The target is an immunity protein 35 domain-containing protein from Stappiaceae; the sequence used here may cover just one of its domains.

Target sequence: MVLISTDEARSIAQQQIDRWNLEHRLQAERLDINWIEISLYQAPIAEGSYGWVFAYQSVDYLKSGHFSDMLAGNAPLLVERTSGKLITLGTAYSVETYIENLEKRGDPYSFDDSAS

The binding site is made largely of loops, bordered by helices and strands. The binder is a helical miniprotein of 94 residues.

Starting binder: GTKEILEELIEILEDFHKLLIEMERSGASLKEINLAGKKTKFKVYLKLKEFLEENPELADEEMREILKAAKENAQYGWGAKFFIEELKKVLEKV

Backbone model:
């Protein structure tokens, strides 16, 4: 088992961002609408023994800081430290809630006391 | 007026938030969630756009920024919670 670095984790999250940007650009072309490019924040928004959580935003917002450019409700990306597995977190609850579920019950989407 | 349209948009987004909870708990895919969110956010955008076209005197800078945000967010259907919170802040000022 090989523990990954923050840089490796960011690279894994970046691969997902690249895939989404391609999918979104192709969809925008089909619908004749403007594509909104997204990019990772430089630093993870959370880190712990479980791994890292990365956030992303529109490139326009990252440059401007204006609310009107901001995407709302982006699903953060969790990268597990020991495996490099990428997990898209949900958006119904706080990031902290999904991390707590993962740490206590092994699954970000396990919400009750029935976990072992 | 402005208060009533903002309340309507918030209600639409809050209904989607309830659906999002149900979808996540039932194991819906991110693709299914995104589709539901895009439909909801596009509805929000259209309602606000039509309201401001019918009431141009109410289309101040803040309302136009909300309209732009609604349009852009209709391309991404993830969550609505942040958008609801921002609309409530605007509503408090009305």
């Amino acid at each position: 088992m090989v523990l990954i670095s923050t840089d490796e984790a960011r690279s894994i999250a970046q691969q997902q961002i690249d895939r989404w940007n391609l999918e979104h650009r192709l969809q925008a072309e089909r619908l004749d609408i403007n594509w909104i490019e997204i990019s990772l924040y430089q630093a993870p928004i959370a880190e712990g023994s479980y791994g890292w959580v990365f956030a992303y935003q529109s490139v326009d917002y990252l440059k401007s800081g204006h609310f009107s450019d901001m995407l709302a409700g982006n699903a953060p990306l969790l990268v597990e430290r020991t495996s490099g597995k990428l997990i898209t977190l949900g958006t119904a609850y706080s990031v902290e809630t999904y991390i707590e579920n993962l740490e206590k019950r092994g699954d970000p989407y396990s919400f009750d006391d029935s976990a072992s | 007026g402005t208060k009533e349209i903002l309340e309507e948009l918030i209600e639409i987004l809050e209904d989607f938030h309830k659906l999002l909870i149900e979808m996540e708990r039932s194991g819906a895919s991110l693709k299914e969630i995104n589709l539901a969110g895009k439909k909801t956010k596009f509805k929000v955008y259209l309602k606000l756009k039509e309201f401001l076209e019918e009431n141009p005197e109410l289309a101040d800078e803040e309302m136009r920024e909300i309209l732009k945000a609604a349009k852009e967010n209709a391309q991404y259907g993830w969550g609505a919670k942040f958008f609801i919170e921002e609309l409530k802040k605007v509503l408090e000022k009305v």

All structures and outcomes here come from prediction, not from measured binding. Each variant is built from and compared with the reference, the best design up to that point, which is initially the starting binder. Substitutions always refer to the binder.

## Variant 1: R25S and K38Q

With R25S and K38Q, computed binding goes down. In the reference, R25 on helix 1 hydrogen-bonds to target Y93 and lies against target F111, while K38 on helix 2 hydrogen-bonds to target Q27. The variant has no reliable pose. Serine is probably too short to replace arginine here, but either substitution could be responsible.

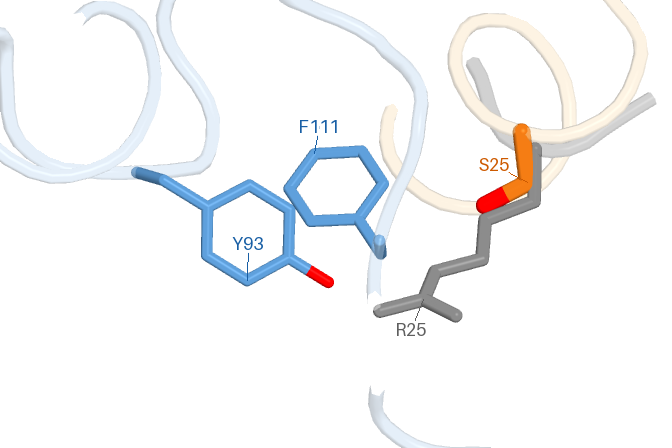
R25S near target Y93 and F111, with the old side chain gray, the new one orange and target residues blue. Each close-up shows one of several predicted models, with close polar atoms joined by dashes; the text counts only contacts that most of the models share.

## Variant 2: E86L

E86L scores below the reference. E86, on helix 4, rests against target F67. Leucine might seem a natural partner for an aromatic ring, yet the model cannot place this variant with confidence. The contacts do not explain the loss.

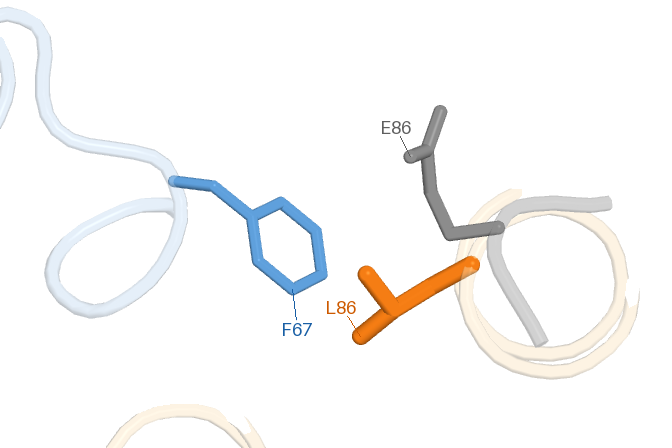
E86L beside target F67, laid onto the reference pose.

## Variant 3: E24Q and K38P

E24Q with K38P makes a poorer predicted binder. E24, on helix 1, hydrogen-bonds to the backbone of target T91 and A92 and to target Y98. Glutamine turns one accepting oxygen into a donor group, while proline removes the side chain that bonds to target Q27 and may distort helix 2. Either could explain why no dependable pose emerges.

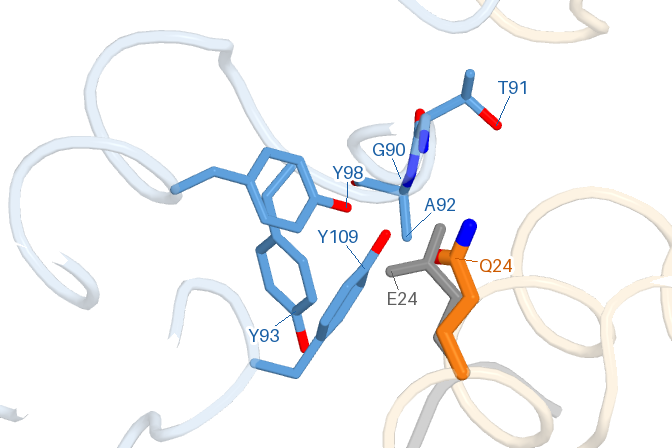
E24Q among target T91, A92 and Y98, laid onto the reference pose.

## Variant 4: E72Q and E86D

E72Q with E86D scores level with the reference, which is retained. E72, on helix 3, touches target I36 but sits near the like charge of target D69. Glutamine keeps the contact without the charge, and D86 still meets target F67. Removing the repulsion brings no visible gain in this pairing.

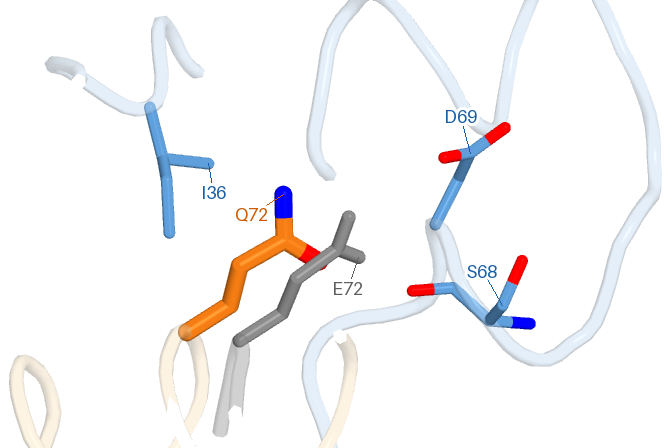
E72Q near target I36 and D69.

## Variant 5: K41L and G79Q

Computed binding falls with K41L and G79Q. K41, on helix 2, hydrogen-bonds to the backbone of target A72, which a leucine side chain cannot do. G79, in the loop after helix 3, forms a backbone hydrogen bond with target G73, so a side chain there may crowd the approach. The variant's pose is uncertain, and the two effects cannot be separated.

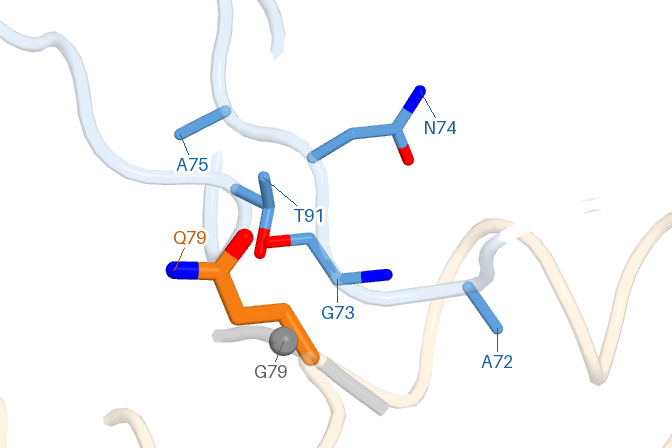
G79Q near target A72, G73 and T91.

## Variant 6: H17N and R25L

The variant carrying H17N and R25L scores below the reference. On helix 1, H17 leans on target A92 and R25 reaches target Y93 and F111. Asparagine offers less packing surface, and leucine loses arginine's hydrogen bonding. With no trustworthy pose, neither can be singled out.

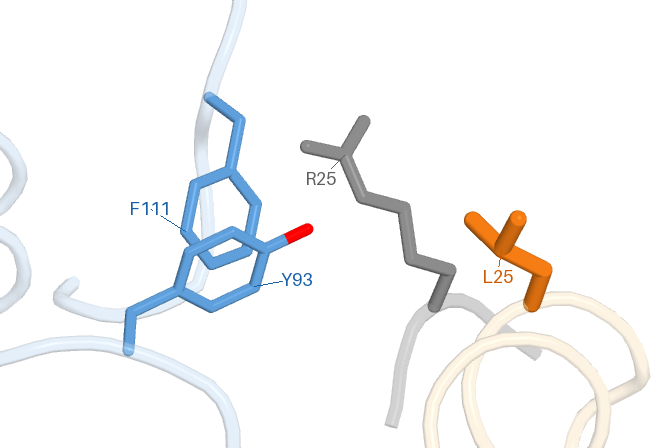
R25L near target Y93 and F111, laid onto the reference pose.

## Variant 7: K41R and E86N

K41R plus E86N is a poorer predicted binder. Arginine could in principle keep the bond from K41 to the target A72 backbone, and asparagine is shorter than the glutamate touching target F67. Both changes look mild, but the binding mode becomes uncertain, and the contacts offer no clear reason.

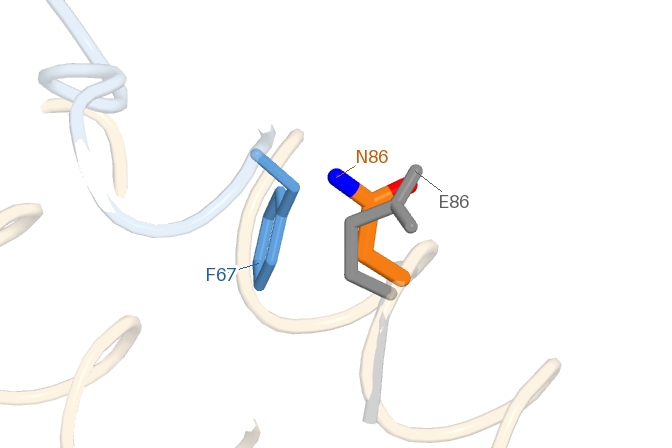
E86N beside target F67, laid onto the reference pose.

## Variant 8: E72R

With E72R, computed binding goes up sharply. Where glutamate faced the negative charge of target D69, arginine forms salt bridges with target D60 and D69. It keeps the contact with target I36 and adds target L71. A long, positive side chain appears to suit this acidic patch with its hydrophobic rim, supplying an attraction that neutral glutamine could not. This variant becomes the reference.

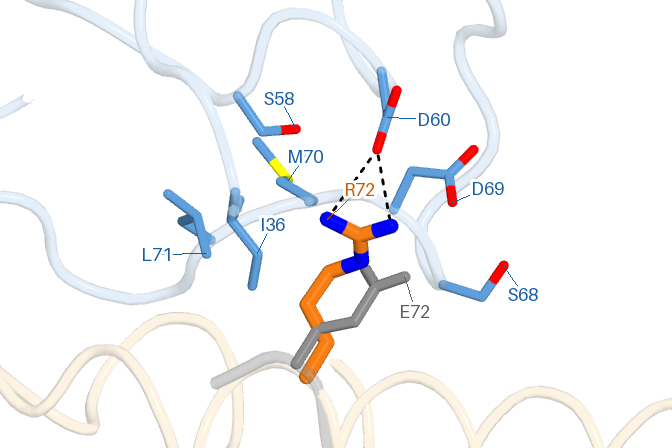
E72R among target I36, D60, D69 and L71.

## Variant 9: R72Q and N73L

R72Q with N73L scores far below the reference. Glutamine cannot make the salt bridges to target D60 and D69. Leucine cannot reproduce the hydrogen bonds from N73, also on helix 3, to the backbone of target M70 and A72. No convincing pose remains. Losing arginine probably accounts for part of the drop, leaving the share of N73L unknown.

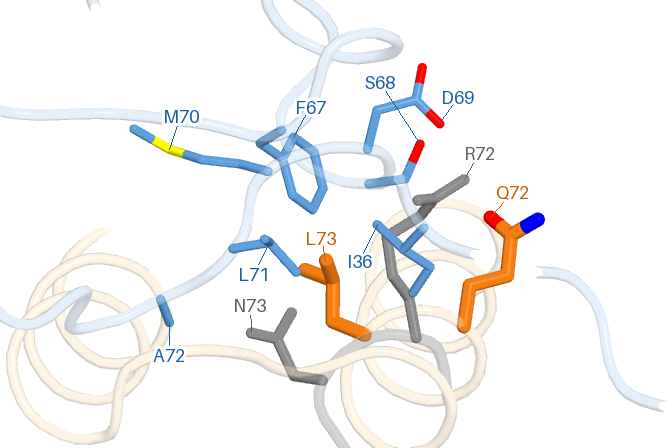
R72Q and N73L near target D69, M70 and A72, laid onto the reference pose.

## Variant 10: L30N and E86Y

L30N with E86Y is a better predicted binder. L30, on helix 2, sits against target T88, which asparagine only grazes. E86 has no stable contact in the current reference, whereas tyrosine packs against target F67. Elsewhere, binder W78 now reaches target T88, and binder Q75 bonds to the target N34 backbone. Aromatic packing is a plausible source of the gain, though it is not isolated. Both substitutions are carried forward.

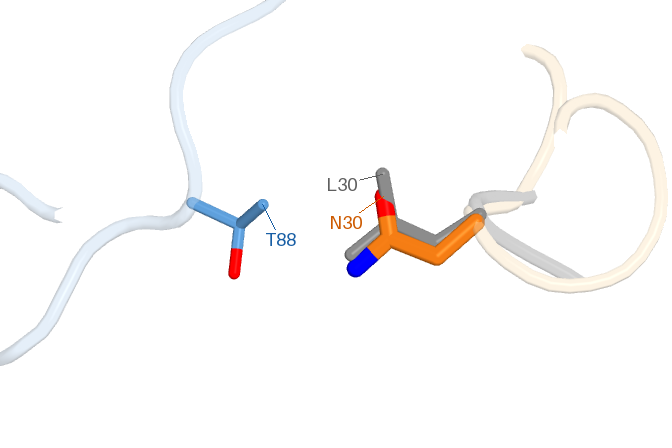
L30N beside target T88.

## Variant 11: E65N and R72K

Computed binding goes down with E65N and R72K. E65, on helix 3, hydrogen-bonds to the side chain and backbone of target S68; asparagine merely touches that residue. Lysine keeps the salt bridges to target D60 and D69 but loses arginine's packing against D60 and its bond to the S68 backbone. Binder Q75 also loses contact with target I33 and N34. Preserving the positive charge is not enough in this pair.

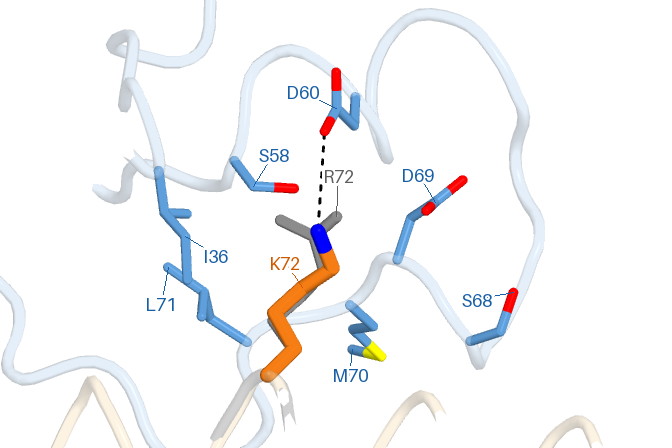
R72K near target D60, S68 and D69.

## Variant 12: K41R and N73S

K41R with N73S is a much poorer predicted binder, and its placement is unreliable. K41 makes no lasting contact in this reference, while N73 bonds to the backbone of target M70 and A72. Serine may be too short to bridge them. However, K41R was also part of the loss in variant 7, so it cannot be ruled out.

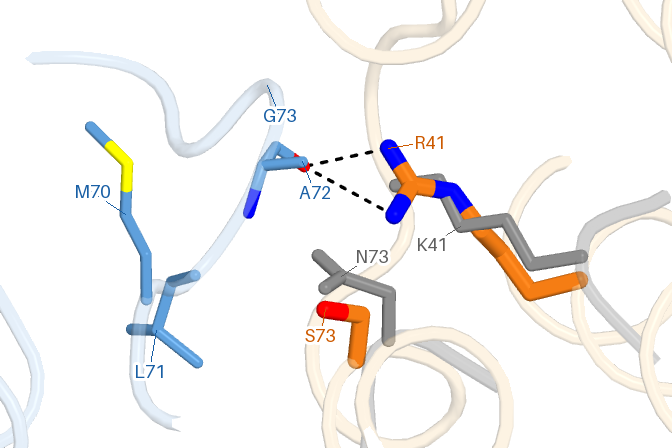
N73S and K41R near target M70, A72 and G73.

## Variant 13: Y76F

Y76F scores below the reference. Y76, on helix 3, nestles among target H24, I38, Y56 and L71 and hydrogen-bonds to Y56. Phenylalanine keeps most of the packing and picks up target I36, but loses Y56. The hydroxyl is the only chemical difference, so this mostly hydrophobic pocket seems to favor a ring with a polar tip.

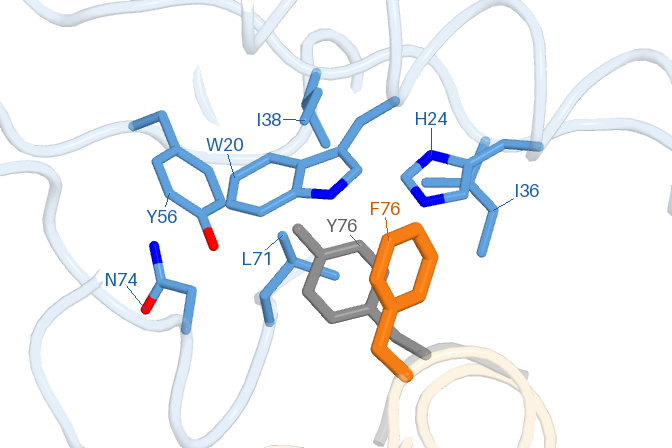
Y76F among target H24, I38, Y56 and L71.

## Variant 14: E24D

Computed binding drops steeply with E24D. E24 fits against target G90, A92 and Y98, bonding to Y98 and to the backbone of T91 and A92. Aspartate has the same charge but is one carbon shorter, and the complex no longer has a credible pose. The carboxylate probably needs glutamate's full reach.

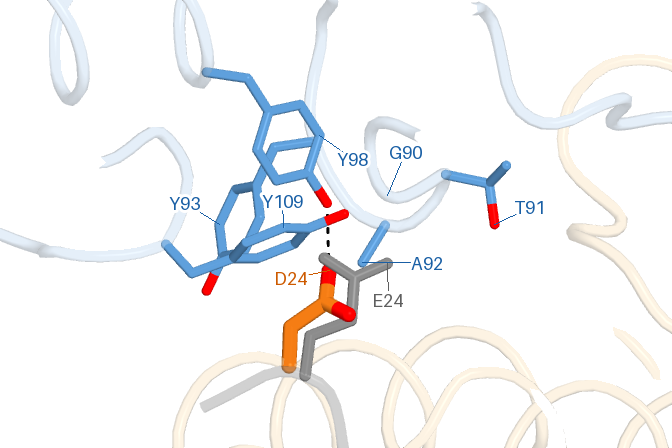
E24D near target T91, A92 and Y98.

## Variant 15: L19E and K41Y

L19E with K41Y scores above the reference. Position 19, on helix 1, has no persistent target contact before or after. Tyrosine at 41 brushes target A72 and G73, where lysine had no stable partner. Binder F82 gains a backbone hydrogen bond with target A72, while binder G79 loses one to target T91. These small shifts do not clearly explain the gain. The variant becomes the reference, with both substitutions.

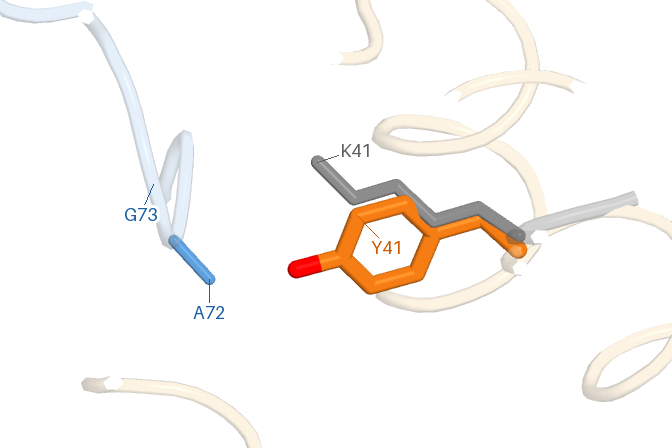
K41Y near target A72 and G73.

## Variant 16: G79Q

G79Q alone gives a far poorer predicted binder. Glutamine touches target A72, G73 and T91, but glycine's backbone bond with G73 is gone. Binder F82 loses its backbone bond to target A72, W78 leaves target N74, and Y76 trades target I38 for I36. The added side chain probably pushes the two loops out of alignment, which may also have contributed in variant 5.

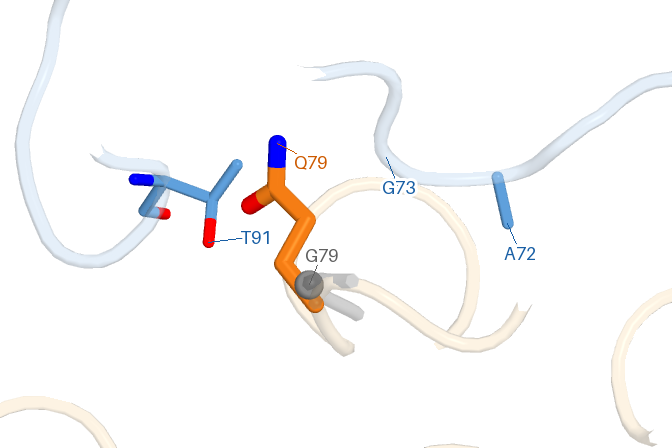
G79Q against target A72, G73 and T91.

## The best design

Variant 15 is the best overall, carrying L19E, L30N, K41Y, E72R and E86Y. It scores far above the starting binder, and its interface is predicted with confidence.

Final binder: GTKEILEELIEILEDFHKELIEMERSGASNKEINLAGKKTYFKVYLKLKEFLEENPELADEEMREILKAAKRNAQYGWGAKFFIEYLKKVLEKV

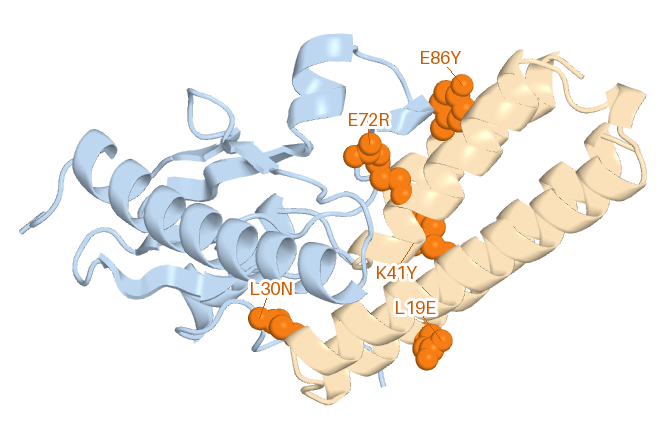
The final complex, with the target pale blue, the binder pale orange and side chains that differ from the start as orange spheres.

## What the target favors

The predictions favor a long, positive side chain at binder position 72, with arginine reaching target D60 and D69. They also favor glutamate at 24 to bond with the target T91–A92 backbone and Y98, tyrosine at 76 in the pocket formed by target H24, I38 and L71, and glycine at 79 for a close approach to target G73. Single substitutions support each of these choices.

The evidence is weaker, coming from paired substitutions, for keeping H17, R25, E65 and N73, and for tyrosine at 41 and 86. In the final model, H17 meets target A92, R25 reaches target F111 and D113, E65 bonds to target S68, and N73 bonds to the target M70 and A72 backbone. Y86 and F83 cover target F67, while L20, I21, W78 and F82 supply further hydrophobic packing; of these, only position 86 was varied.

The predictions argue against a negative charge at 72, a shorter acid at 24, removing the hydroxyl at 76, added bulk at 79 and leucine at 86. Even conservative substitutions can lower computed binding here, apparently because reach and hydrogen-bond geometry matter alongside charge.